# Design review: a minibinder against a Chloroflexota acyltransferase

The target was a phospholipid/glycerol acyltransferase domain-containing protein from Chloroflexota.

Target sequence: MRPEDKENLALLRDHLRRHSAVVYFNHLFLGDGPLVITLLLDILGDSIRAISAVESRKHYDFSRDPVNASILRLAHPLGIRLFPVVQHYDRDAYSYAERMRGLRNLVKGAREILGQPGGIVVIAPEGTRSPDGALQKAQSGIAHLDRYGNSVCFFPVALIPKDNFKRGVSFGSIFELKTGRPFLAREILPEIPEGLSLADGMMLRLARLLPEGMRGFYAPYLNDR

Starting binder sequence: MNMKLSGKEALKVMRRLVKEENKEAADAFARTLENLAIAERIGSKKAKRKALRIALKYREKYR

This is the structural model for those sequences.
Amino acid sequence: MRPEDKENLALLRDHLRRHSAVVYFNHLFLGDGPLVITLLLDILGDSIRAISAVESRKHYDFSRDPVNASILRLAHPLGIRLFPVVQHYDRDAYSYAERMRGLRNLVKGAREILGQPGGIVVIAPEGTRSPDGALQKAQSGIAHLDRYGNSVCFFPVALIPKDNFKRGVSFGSIFELKTGRPFLAREILPEIPEGLSLADGMMLRLARLLPEGMRGFYAPYLNDR
Amino acid sequence: MNMKLSGKEALKVMRRLVKEENKEAADAFARTLENLAIAERIGSKKAKRKALRIALKYREKYR
Repeated sequence: MRPEDKENLALLRDHLRRHSAVVYFNHLFLGDGPLVITLLLDILGDSIRAISAVESRKHYDFSRDPVNASILRLAHPLGIRLFPVVQHYDRDAYSYAERMRGLRNLVKGAREILGQPGGIVVIAPEGTRSPDGALQKAQSGIAHLDRYGNSVCFFPVALIPKDNFKRGVSFGSIFELKTGRPFLAREILPEIPEGLSLADGMMLRLARLLPEGMRGFYAPYLNDR
Repeated sequence: MNMKLSGKEALKVMRRLVKEENKEAADAFARTLENLAIAERIGSKKAKRKALRIALKYREKYR
């Protein structure tokens, strides 16, 4: 464990005594959620009151993704609350009523989780797995979570595969996990480059933890010049 | 915990951390994900069907 990770995790632990957090990560494979959640539970278990994750709605439909639909339903006995959300690219597969019900359930659930000390919401802001291992532009949803709790902090976790990503990644692949400093959304507002959103600003904090080749969409904004 | 690990190692840690009443569900979840990982890694239709069989067997029990 890097000295920085010890410090960052200690700051997050301290924050969770009175407040809540959004933990976010780069999306590489099916198992990155379990990796991040396991890290949190192992290190911060005593400080976690409730933990949840945002997932794509299509993975809950047996007709569209029967294996993932079955697997995600097994997560409930593990004590992980899941919030299925219809992604923008998938909006035509669901009625307006279905899409709005998912959003209302997310809002209600996020308020319940983030409205209490030790509440954590876990999210992959890209919304889809990266095809080449590099960061994609974030969807705006992560930034909206800020308003559902008092002094919600944001905690980036970078997943870095040890092997060449071109062969793909799996549950057997070894990852290095790196953490960033927990921050409040308002603290990064002055740092956001012109033309980028608050969600993009949060992703820049994640991108700083990644090797240059994994920074993708955000690489031009992190030059030392 | 080591900050260098695999998904398989993470699942072993998770099984250890869950409450006793949830151990069977955690084992079913881990076995399903391990078979799915084999299917995705090597393109095995046999492993994919096995992952689905395990998931379906426990799905109604753990809804």

Every structure and every effect on binding was computed from a model of the interface, not measured.

## 1. Positions 3, 8, 17 and 28

The first design changed the binder's M to R at position 3 in the N-terminal loop, K to I at 8 and L to N at 17 in helix 1, and A to V at 28 in helix 2. The starting binder had no reliable placement on the target, so the old residues had no assignable contacts.

Had the binder taken on these substitutions, the predicted result would have been a loss of binding. The variant could not be placed either, leaving the loss unexplained. The starting binder remained the parent sequence.

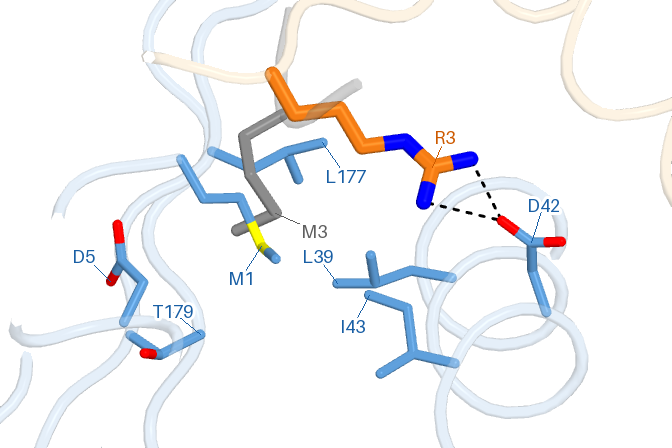
M to R at binder position 3, with the old side chain gray, the new one orange, and target residues including D5, L39 and L177 blue. The close-ups each come from a single predicted structure, whose polar contacts are dashed; the discussion ignores those that don't recur across predictions.

## 2. Position 36

This design changed L to R at position 36 in helix 2, where the leucine had no established partner. In silico, the substitution lowered affinity for the target. No dependable binding mode emerged to show why, and it was not kept.

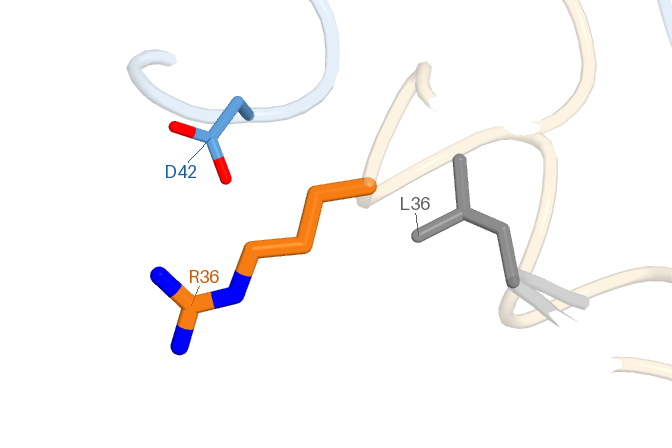
L to R at position 36 with target D42, the old binder laid onto the new pose.

## 3. Position 5

The substitution was L to I at position 5 in the N-terminal loop, again with no defined contacts beforehand. Predicted engagement of the target intensified greatly.

The binder now had a defined placement, with a backbone-to-backbone hydrogen bond between I5 and target F175, a strand residue. Isoleucine branches at its beta carbon and favors extended backbones, so it may have helped the loop pair with that strand. This design became the parent sequence.

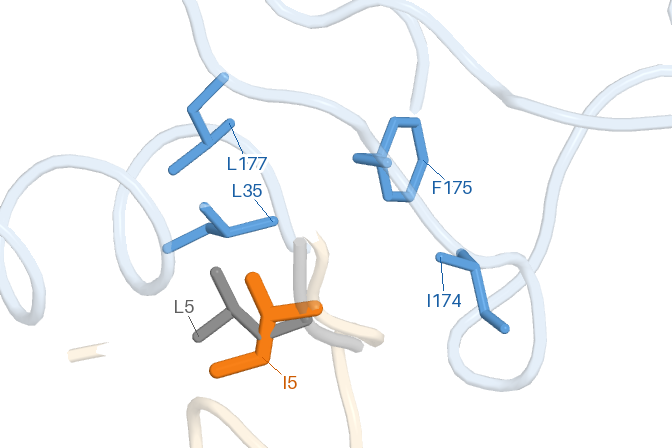
L to I at position 5 with target L35, I174, F175 and L177.

## 4. Positions 36, 40 and 62

This design changed L to M at position 36 and E to R at 40 in helix 2, and Y to F at 62 in the C-terminal loop. L36 had rested against target L30 and V67, E40 had touched target L30 and formed a salt bridge with R129, and Y62 had met target P77.

With these substitutions, the expected result was a large loss of binding. The binder no longer settled on the target. Reversing the charge opposite target R129 was a plausible cause, though it was not tested alone. The parent sequence stood.

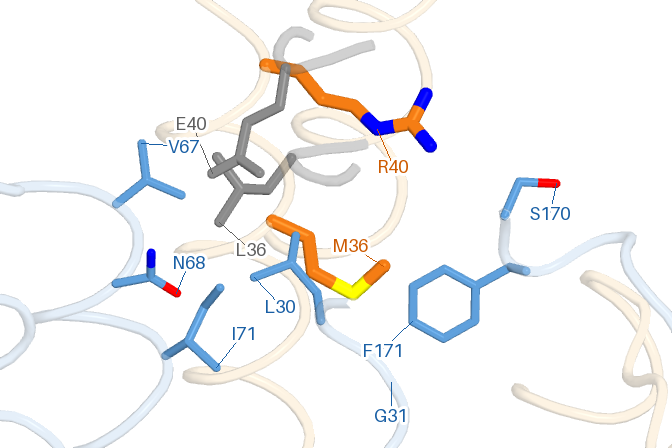
L to M at 36 and E to R at 40, laid onto the parent's pose, with target residues including L30, V67 and S170.

## 5. Positions 5, 26, 36 and 59

The substitutions were I to L at position 5, A to V at 26 and L to A at 36 in helix 2, and R to Y at 59 in helix 3. I5 had bonded to target F175, A26 had grazed target L78, and L36 had contacted target L30 and V67. R59 had leaned on target F62, close to the like charge of target R73.

In silico, the combination sharply lowered affinity, and it was dropped. The binder's placement became uncertain. Restoring the starting leucine at position 5 could have been enough, although shrinking L36 probably also cost nonpolar contact.

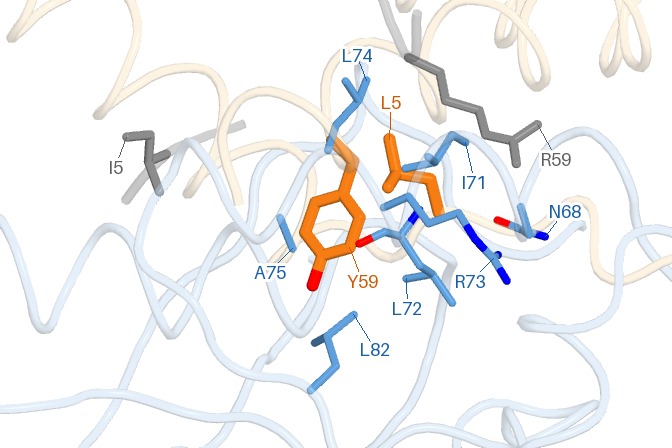
I to L at 5 and R to Y at 59, laid onto the parent's pose, with target residues including I71, R73 and L74.

## 6. Positions 28, 51, 58 and 59

This design changed A to W at position 28 in helix 2 and, in helix 3, A to I at 51, Y to F at 58 and R to W at 59. A28 and Y58 had only brushed target L74, A51 had brushed target V67, and R59 had touched target F62.

Modelled engagement of the target waned severely, and no credible complex remained. The added bulk may have crowded the target helix bearing V67 and L74, but no single substitution could be blamed. None was carried forward.

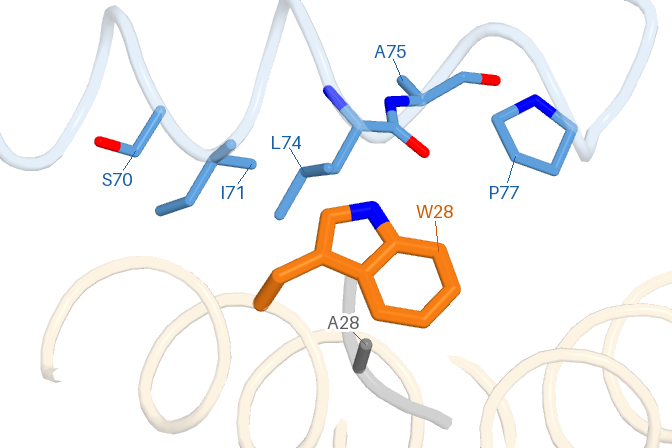
A to W at position 28 with target residues including I71, L74 and P77.

## 7. Tryptophan at position 55

The substitution was A to W at position 55 in helix 3, where the alanine had sat against target S70. Had the binder adopted it, the predicted result would have been a large loss of binding.

The variant found no settled position, suggesting that an indole ring could not fit where a methyl group had. The parent sequence was retained.

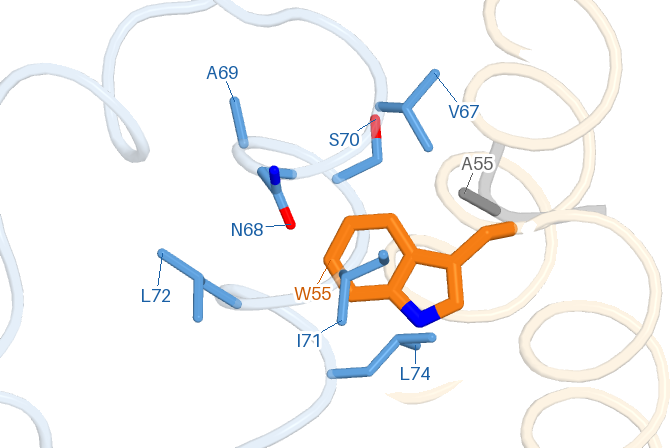
A to W at position 55, laid onto the parent's pose, with target residues including V67, S70 and L74.

## 8. Leucine at position 55

This design changed A to L at position 55, at the same contact with target S70. In silico, affinity fell steeply.

Again the binder could not be reliably placed. Since both aromatic and aliphatic replacements fared badly, limited room between the helices was the likeliest explanation. Alanine stayed.

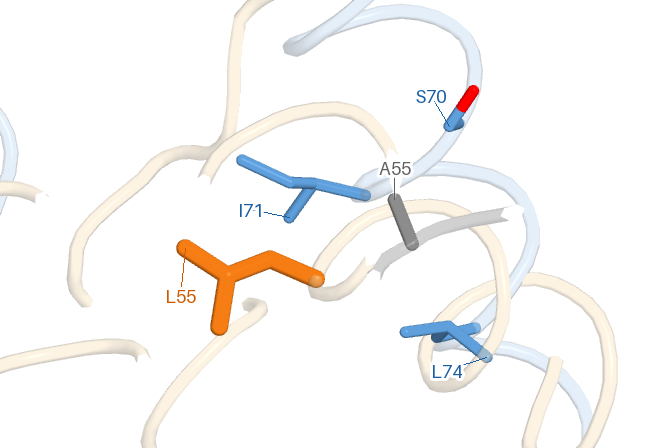
A to L at position 55, laid onto the parent's pose, with target S70, I71 and L74.

## 9. Positions 22, 25, 29 and 34

All the substitutions lay in helix 2: N to K at position 22, A to R at 25, F to L at 29 and E to H at 34. N22 had hydrogen-bonded to the backbone of target P77, A25 had touched that proline, and E34 had touched target F171. Binder F29 had nestled among target P34, I71, L74 and L78.

Predicted engagement of the target weakened greatly, leaving no trustworthy contacts. Leucine may have underfilled the nonpolar pocket, or arginine may have crowded target P77; the effects could not be separated. The parent sequence was unchanged.

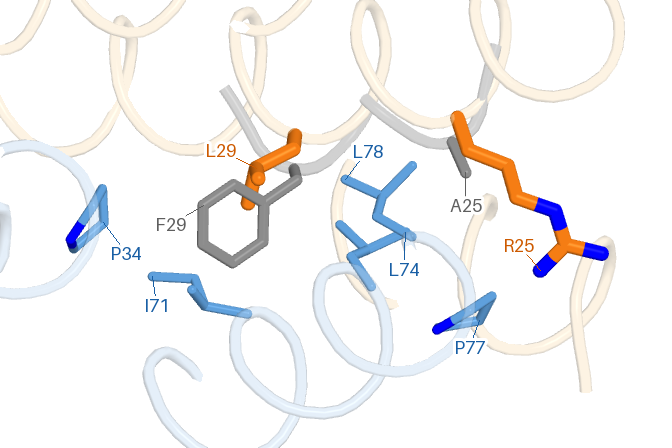
F to L at 29 and A to R at 25 with target P34, I71, L74, P77 and L78.

## 10. Positions 17, 29, 40 and 62

This design changed L to F at position 17, F to H at 29, E to A at 40 and Y to V at 62. L17, in helix 1, had contacted target L41 and D42. Binder F29 had occupied the nonpolar pocket, E40 had met target L30 and R129, and Y62 had touched target P77.

The expected result of adopting this set was a large loss of binding, and it was set aside. The binding mode became undefined. A polar histidine in the pocket and removal of the salt bridge were both reasonable suspects, neither isolated.

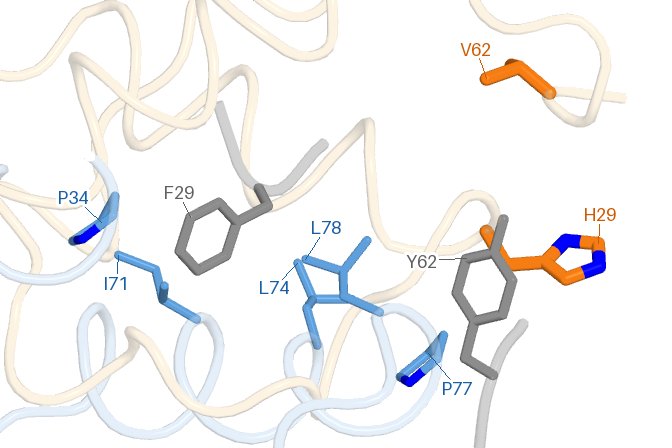
F to H at 29 and Y to V at 62, laid onto the parent's pose, with target residues including P34, L74 and P77.

## 11. Position 59

The substitution was R to F at position 59 in helix 3, replacing the arginine that lay against target F62 and near target R73. In silico, it lowered affinity substantially.

The variant lacked a dependable placement and was not kept. Removing a like-charge pairing might have been expected to help, and the contacts did not explain the loss.

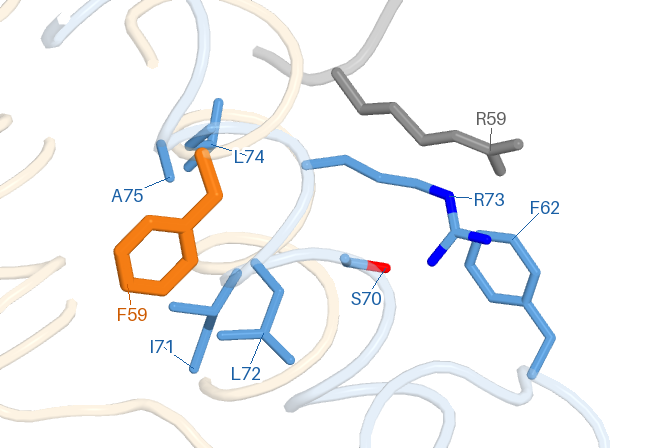
R to F at position 59, laid onto the parent's pose, with target residues including F62, R73 and L74.

## 12. Position 3

This design changed M to A at position 3 in the N-terminal loop. The methionine had lain among target M1, D5, L39 and L177, with its backbone hydrogen-bonded to that of L177.

Computed engagement of the target fell away sharply, and the binder lost its defined position. Alanine could in principle make the same backbone bond, so the long side chain probably served as an anchor. Methionine was retained.

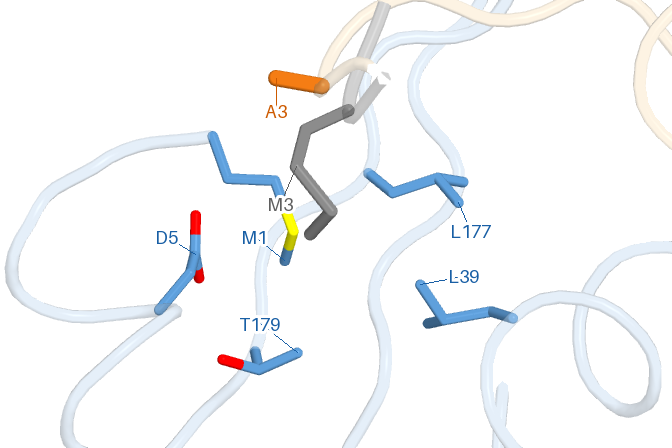
M to A at position 3 with target M1, D5, L39, L177 and T179.

## 13. Position 36 alongside I5

The substitution was L to R at position 36, now in the parent sequence carrying I5. The leucine had contacted target L30 and V67. Had the binder taken it on, the predicted result would have been an improvement in binding.

R36 kept those contacts and added a salt bridge to target D65, plus packing and a hydrogen bond with target N68. Elsewhere, S6 reached target G172, and M14 reached target P34 and T38. Arginine's aliphatic stem apparently stood in for leucine while its charged tip found polar partners. Its loss in design 2 suggested that the benefit required a binder already seated with the help of I5. This design became the parent sequence.

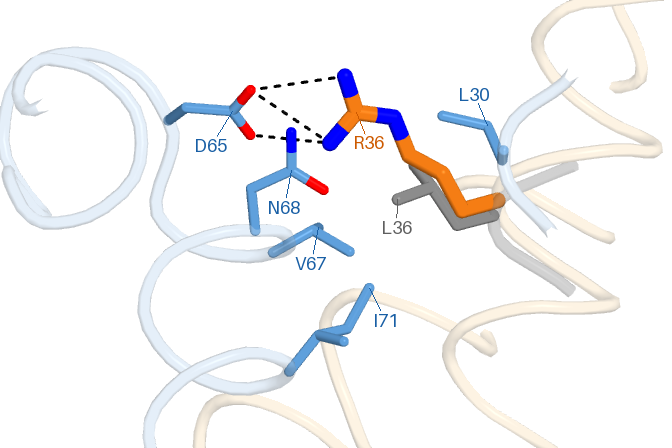
L to R at position 36 with target L30, D65, V67, N68 and I71.

## 14. Positions 7, 22, 48 and 59

This design changed G to L at position 7 in helix 1, N to K at 22 in helix 2, and K to L at 48 and R to F at 59 in helix 3. G7 and N22 had hydrogen-bonded to the backbones of target F171 and P77, respectively. K48 had lacked a steady partner, and R59 had touched target F62.

In silico, the substitutions raised affinity greatly. L7 lay against target F29, G31 and F171, L48 met target V67, and F59 met target S70, R73 and L74. K22 preserved the bond to target P77. R36 and Y58 gained contact with target I71 and P77, respectively, while A10, M14 and L33 lost contact with target L35, P34 and F171.

Broader nonpolar coverage probably helped, but the credit belonged to the set. F59 had lost alone in design 11, and K22 within a group in design 9, so context appeared to matter. All four entered the parent sequence.

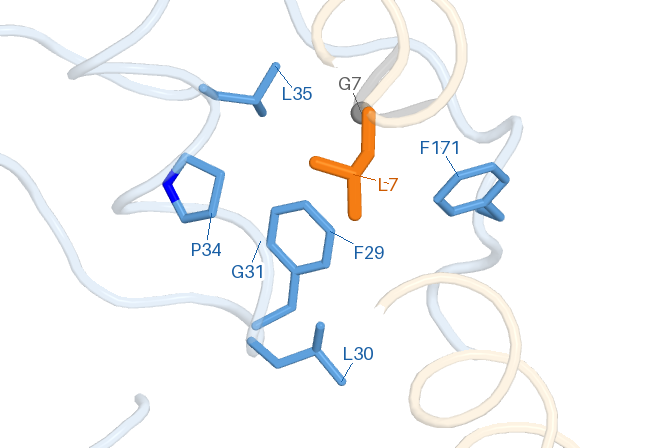
G to L at position 7 with target residues including F29, G31 and F171.

## 15. Positions 26, 30 and 37

The substitutions, all in helix 2, were A to V at position 26, A to F at 30 and A to I at 37. These alanines had made only glancing contact with target L78, F171 and L30, respectively.

Predicted engagement of the target intensified, and the set was kept. F30 settled against target F171 and I37 against target F29, L30 and S170, while V26 still only skimmed target L78. I5 gained contact with target L35 and L177, and L7 with target L35, though R41 left target S170. The larger residues at 30 and 37 probably filled spare space, but neither was tested alone.

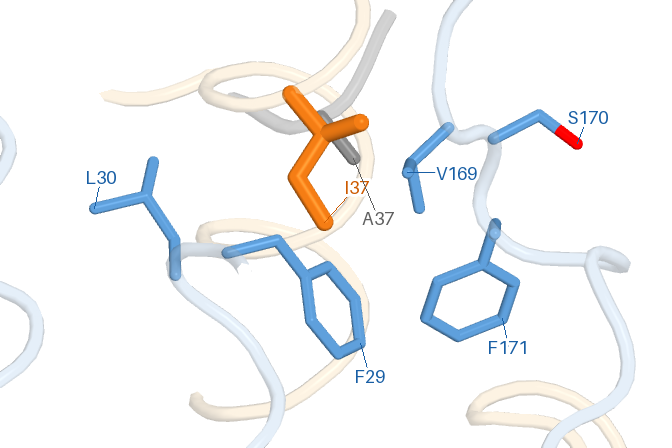
A to I at position 37 with target F29, L30, V169, S170 and F171.

## What the predictions favored

Design 15 was the best overall, with a confidently modelled interface and far better predicted binding than the starting binder.

Final binder sequence: MNMKISLKEALKVMRRLVKEEKKEAVDAFFRTLENRIIAERIGSKKALRKALRIALKYFEKYR

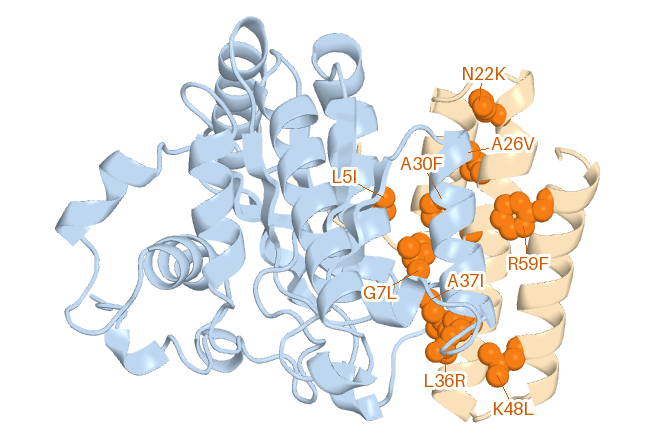
The whole final complex, with the target pale blue, the binder pale orange, and side chains that differ from the start as orange spheres.

The predictions favored an N-terminal loop paired by its backbone with target F175 and L177, carrying a long nonpolar methionine at binder position 3 and a beta-branched isoleucine at 5. With that in place, they favored arginine at 36, reaching target D65 and N68. Single substitutions supported each of these preferences.

Evidence from grouped substitutions was less specific. It favored hydrophobic binder residues at 7, 30 and 37 against the target loops around F29 and F171, leucine at 48 against target V67, and phenylalanine at 29 in the pocket lined by target P34, I71, L74 and L78. It was also consistent with keeping an acidic residue at 40 opposite target R129.

The predictions disfavored shortening binder M3, returning to leucine at 5, and enlarging A55 against target S70. Phenylalanine at 59 was disfavored as a lone substitution and appeared in an improved design only alongside other changes.